Engineer: The target is a DUF2358 domain-containing protein from Cyanobacteriota: MDILEQIRLDYERFPYDQSYHLYAEDVYFKDPLNQFRGVDRYRRMISFISHWFKDVDLQLHGIDYSSPSQIDTRWTLSWIAPVPWQPRMRIPGRSELGLGDDGKVISHIDYWDCSRLSVLKQLFAWRA

The starting minibinder is: MSLKEMLEALEKQIAEVEAELAASDGDSDDPEFMRRFLKKLYEVREILKEMIKAEEEEEDEEQ

In silico complex, binder last:
């Protein structure tokens, strides 16, 4: 199973049963809220999401190599936020997965195609 | 659910998360992300307080 197919499966089953073996031990991860190194910390972040976020859906819109050493994905993530009024959140985004010489993911950078303010507004949109 | 009811519910959730983090000292599977979650809840609480204050000021102006 090639790396693109494994990533497609990971998106379909997100946050469960992720292919951590594709990642370098010291992978660099960054998104608008988090920045760290280490596949163990990445796994713990995913575990946290699986325990606290409800009805998580990561919809893959596209995946392809943008260069021999980079895979780009486009996606929409939705979930029920872990606050008492349970708003449904939706973030369209994209990821840049950088590959090292051994073919493992050495960097994973997420970008949101919406502003942080729009996310904040979603958090309170149900308050009426 | 009114903004004040949301604040009351959020205060209860914050207390529960604080208690869970304190009780899981040394045995927590994921204390780093629990602390980050708690920090986010504090930020949400402050925003909610500001929204309540703004709502009260609008009501006063209409009266």
């Amino acid at each position: 199973m090639d790396i693109l197919e494994q990533i497609r499966l990971d998106y379909e089953r997100f946050p469960y049963d992720q292919s951590y073996h594709l990642y370098a031990e010291d992978v660099y991860f960054k998104d608008p809220l988090n920045q760290f190194r280490g596949v163990d910390r990445y796994r713990r972040m995913i575990s946290f999401i699986s325990h606290w976020f409800k009805d998580v859906d990561l919809q893959l819109h596209g995946i392809d190599y943008s260069s021999p050493s980079q895979i780009d994905t486009r996606w929409t993530l939705s979930w029920i936020a872990p606050v008492p009024w349970q708003p449904r959140m939706r973030i369209p985004g994209r990821s840049e997965l950088g590959l090292g010489d051994d073919g493992k993911v050495i960097s994973h950078i997420d970008y949101w195609d919406c502003s942080r303010l729009s996310v904040l507004k979603q958090l309170f949109a149900w308050r009426a | 659910m009114s903004l004040k009811e949301m604040l009351e519910a959020l205060e209860k959730q914050i207390a529960e998360v604080e208690a869970e983090l304190a009780a899981s000292d040394g045995d927590s599977d994921d204390p780093e992300f629990m602390r980050r979650f708690l920090k986010k809840l504090y930020e949400v609480r402050e925003i909610l307080k500001e929204m309540i204050k703004a709502e009260e000021e609008e009501e006063d102006e209409e009266q």

Analyst: All structures and outcomes here are computed predictions, with no binding measurements behind them.

Engineer: The first variant combines A9I, D30M and F37V. Binder A9 rests against target P84, D30 against target R44, and F37 against target F48, W52 and P82. What happens?

Analyst: Predicted binding is greatly reduced, and no reliable pose emerges. Lost aromatic packing or crowding at position 9 could be responsible, but the replacements aren't separated. The starting design remains the incumbent.

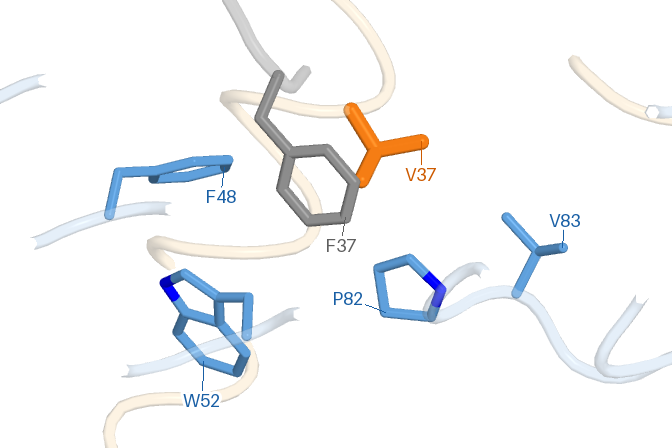
F37V beside target F48, W52 and P82, with the old side chain gray, the new one orange and target residues blue. Dashes in these pictures mark polar contacts in a single prediction; the text follows the consensus of the predictions, so the two can differ.

Engineer: What about D30Y alone, at the loop position touching target R44?

Analyst: Predicted binding is essentially unchanged, so it isn't kept. The tyrosine only grazes target F48, H51 and W52, while binder D29 takes over the contact with R44. D30 seems dispensable.

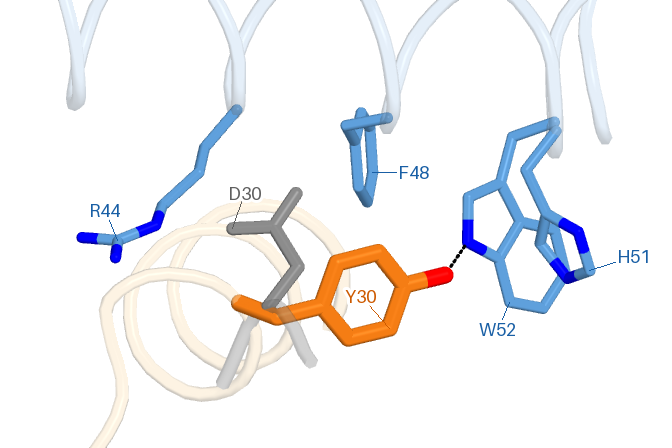
D30Y with target R44, F48, H51 and W52.

Engineer: And M1V with V44F? Binder M1 brushes target W85, and V44, in the second helix, meets target W85, L123 and F124.

Analyst: That scores below the incumbent. Binder V1 has no lasting contact, and F44 retains only target L123. The ring may be too bulky for this patch, though M1V could contribute.

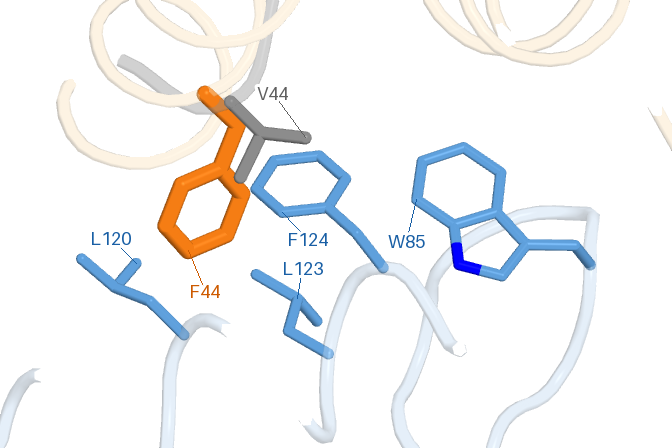
V44F among target W85, L120, L123 and F124.

Engineer: L10V shortens a first-helix residue lying against target W85. How does it fare?

Analyst: It is expected to reduce affinity. The binder's placement becomes uncertain. Valine has less reach than leucine and suits helices less well, and either might matter.

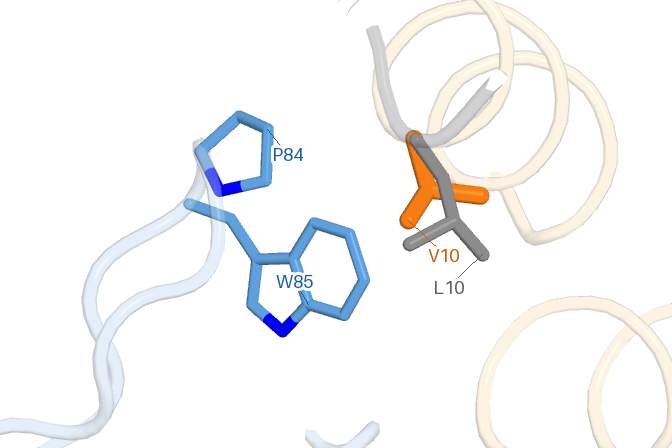
L10V near target P84 and W85.

Engineer: Next are Q13M and M34Y. Binder Q13 hydrogen-bonds to the backbone of target P82 and touches P84, while binder M34 sits against target F48 and W52.

Analyst: The pair comes out far behind in the prediction, without a dependable pose. Methionine cannot make glutamine's hydrogen bond, and tyrosine may crowd the target's aromatics, but neither effect is isolated.

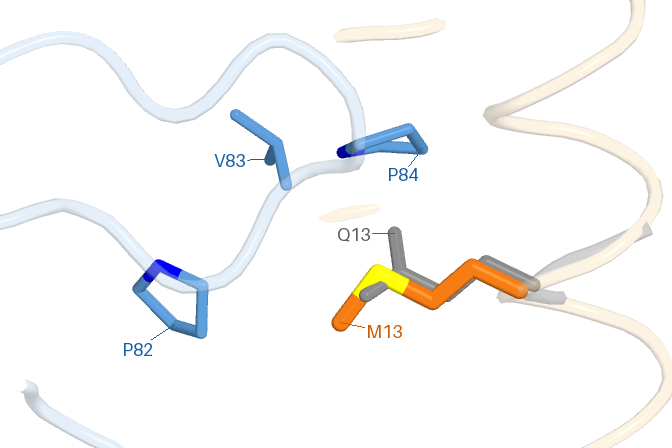
Q13M, with the variant laid onto the earlier design's pose, beside target P82, V83 and P84.

Engineer: What of A9G, D30E and M51A? The original residues touch target P84, target R44, and target F124 and R127, respectively.

Analyst: Predicted binding is reduced, and the new contacts can't be assigned. Glycine may loosen the first helix, and alanine probably gives up methionine's hydrophobic packing.

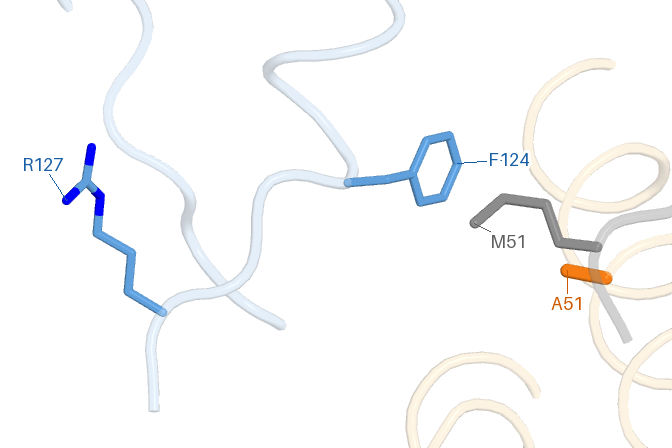
M51A with target F124 and R127.

Engineer: How about E32Q with M51Q? Binder E32 forms a salt bridge with target R41, and M51 again starts against target F124 and R127.

Analyst: This variant scores below the incumbent and has no well-defined pose. It neutralizes the salt bridge's acidic partner and makes a hydrophobic contact polar, so either replacement could account for the loss.

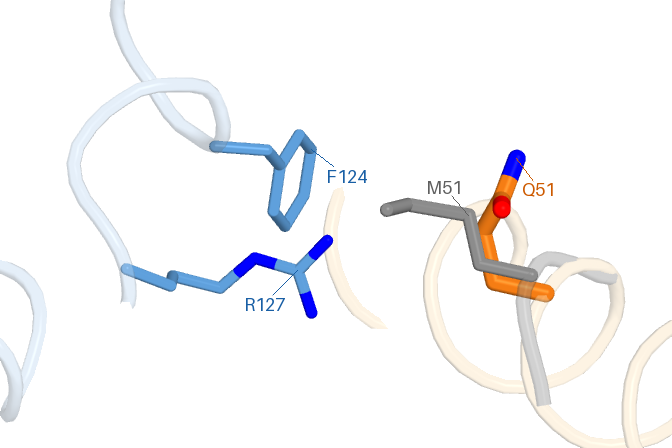
M51Q beside target F124 and R127.

Engineer: L10N and D30A replace residues touching target W85 and R44, respectively. What is the result?

Analyst: Together they are expected to reduce affinity, and the pose is unresolved. Since D30Y is tolerated and L10V isn't, I suspect the loss of leucine, here to a small polar side chain.

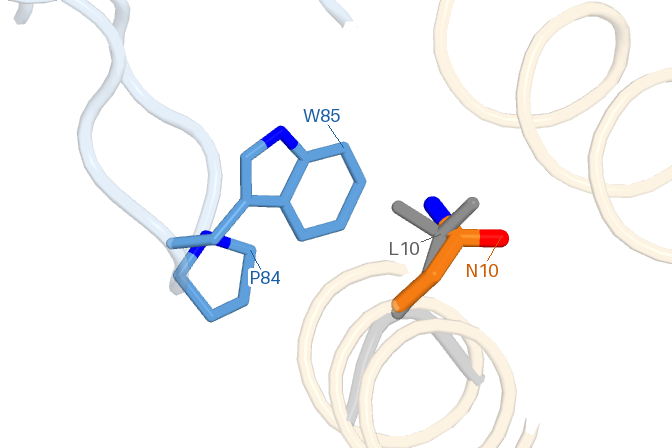
L10N near target P84 and W85.

Engineer: And A9V by itself, where the binder's alanine meets target P84?

Analyst: It scores far below the incumbent. There is no trustworthy pose to inspect, but a branched side chain may not fit so close to the proline. A9I could therefore explain the first variant's result without any help from F37V.

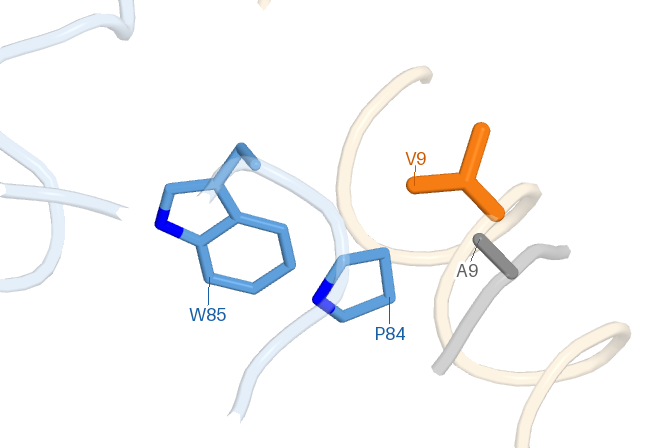
A9V beside target P84 and W85.

Engineer: M6R changes a first-helix methionine lying against target W85 and F124. What does that do?

Analyst: Predicted binding is improved, and this becomes the incumbent. Binder R6 still contacts W85 and now hydrogen-bonds to the backbone of F124, while binder M1 also settles against W85. Arginine probably suits the site because its long stem can pack while its tip reaches a backbone carbonyl.

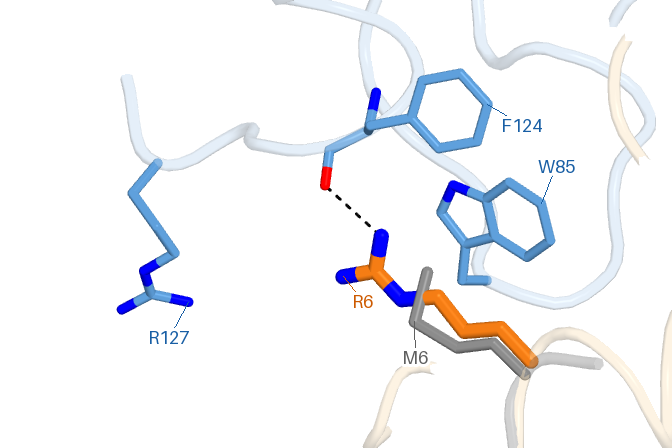
M6R with target W85, F124 and R127.

Engineer: On that background, what about F33W and V44I? Binder F33 now touches target F36, R44, M45 and F48, and binder V44 touches target W85 and F124.

Analyst: They come out ahead in the prediction, and both are carried forward. Each keeps those contacts, with W33 adding target N34 and I44 adding target L123. Both may fill their sites more completely, though their shares of the gain are unknown.

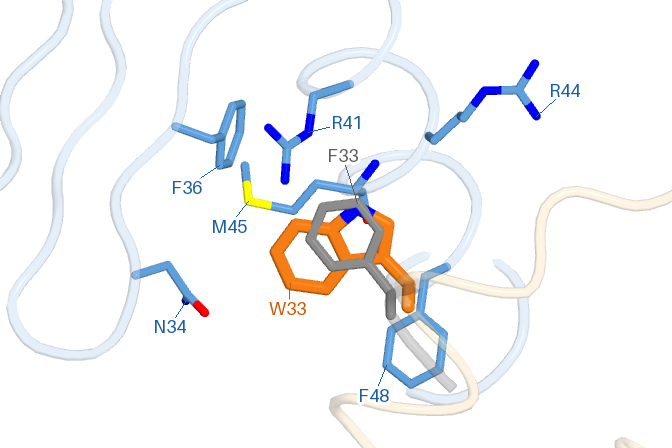
F33W among target N34, F36, R44, M45 and F48.

Engineer: Then W33Y, replacing the tryptophan that spans target N34, F36, R44, M45 and F48?

Analyst: That is expected to reduce affinity sharply. Tyrosine keeps target R44, M45 and F48 but loses the strand residues N34 and F36. The broader indole seems better at bridging the target's helix and strand, and tyrosine's hydroxyl may also sit poorly there.

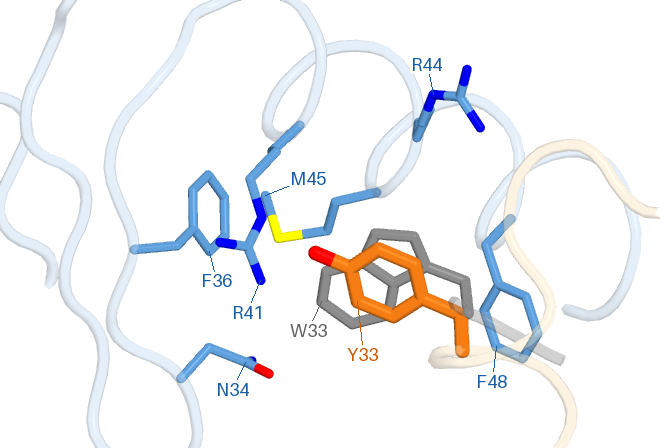
W33Y among target N34, F36, R44, M45 and F48.

Engineer: What about M1H with R36Q? Binder M1 leans on target W85. Binder R36 hydrogen-bonds to target N34 and lies near another positive charge, target R41.

Analyst: The variant scores far below the incumbent. H1 has no stable contact, and Q36 touches target F48 instead of bonding to N34. The lost interactions apparently outweigh any relief from charge repulsion, but neither replacement can be singled out.

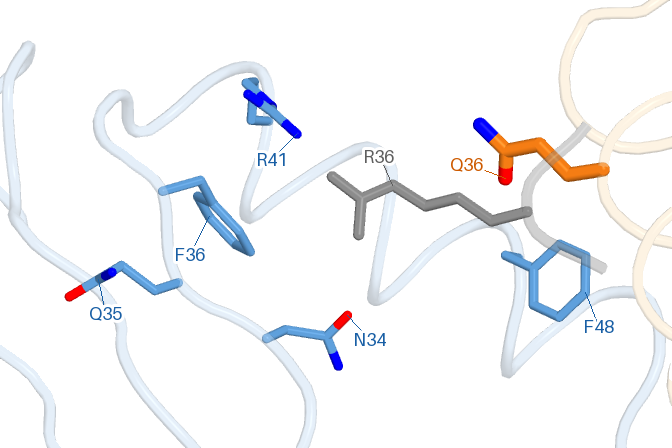
R36Q with target N34, R41 and F48.

Engineer: Next come E20L, S24L and F37Y. In the binder's first helix, E20 skims target W52 and S24 has no regular partner. In its second, F37 meets target F48, W52 and P82.

Analyst: This set is expected to enhance affinity, and all three join the incumbent. L20 packs against W52, while Y37 keeps the ring's contacts and adds a hydrogen bond to the backbone of P82. Either could supply the gain. L24 still has no steady contact, so the interface suggests no role for it.

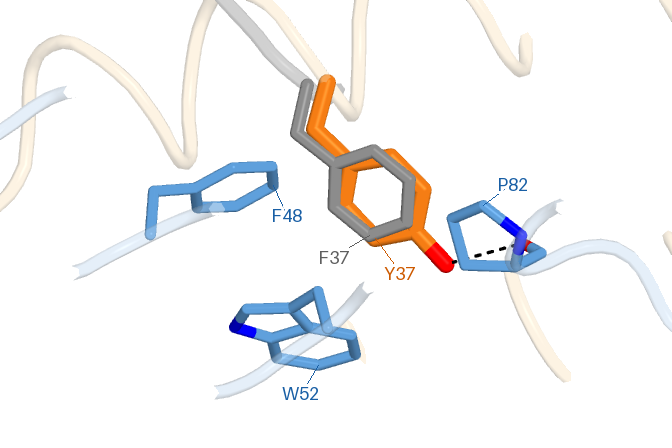
F37Y beside target F48, W52 and P82.

Engineer: And D29K with M34L? Binder D29 has a backbone hydrogen bond with target R44, and M34 touches target F48 and W52.

Analyst: Predicted binding is about the same, so the incumbent stays. K29 loses the loop contact, and L34 keeps only W52. Those lost contacts seem to matter little, unless the replacements offset each other.

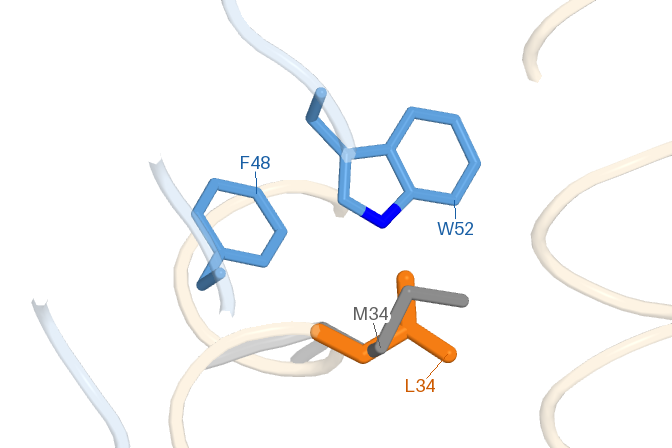
M34L with target F48 and W52.

Engineer: How do Q13L, A15K and D29K fare? Binder Q13 bonds to target P82 and touches P84, A15 has no consistent contact, and D29 bonds to target R44.

Analyst: They come out roughly level in the prediction and aren't adopted. L13 stays against P84 without the hydrogen bond, and neither lysine steadily engages the target. That bond looks optional, which shifts suspicion toward M34Y in its earlier pairing with Q13M.

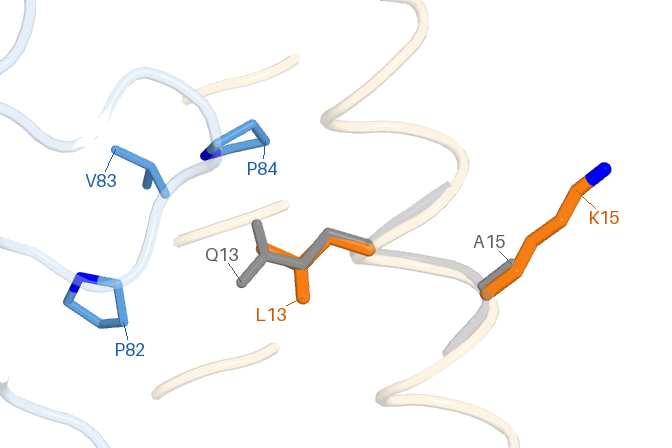
Q13L and A15K with target P82, V83 and P84.

Engineer: Which design is best overall?

Analyst: The one carrying M6R, E20L, S24L, F33W, F37Y and V44I. It scores far above the start and has a confidently predicted interface: MSLKERLEALEKQIAEVEALLAALDGDSDDPEWMRRYLKKLYEIREILKEMIKAEEEEEDEEQ

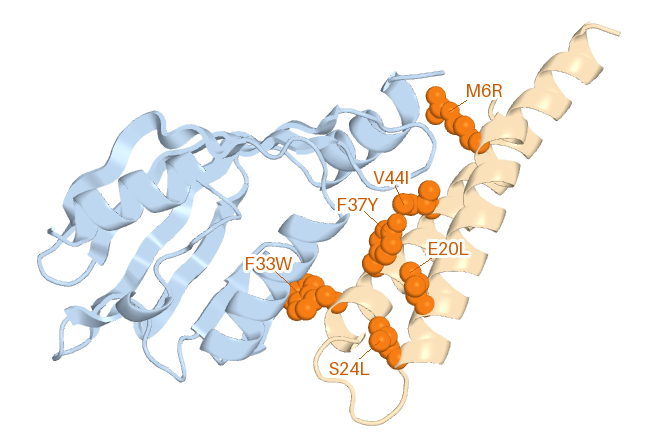
The whole final complex, with the target pale blue, the binder pale orange and side chains that differ from the start as orange spheres.

Engineer: So what does this target want from a binder?

Analyst: The predictions favor closely fitted hydrophobic packing, supplemented by hydrogen bonds to the target's backbone. On the binder's second helix, that means tryptophan at 33 bridging the target's strand and helix, tyrosine at 37 reaching target P82, and a medium aliphatic residue at 44 against target W85, L123 and F124. On the first helix, they favor arginine at 6, a small alanine at 9, and leucines at 10 and 20. Support for positions 20, 37 and 44 comes only from combined replacements, as does the case for keeping binder M1, E32, R36 and M51.

They disfavor branching at 9, shortening at 10 and tyrosine at 33, and less certainly aromatic rings at 34 or 44. Binder positions 13, 15, 29 and 30 appear more forgiving.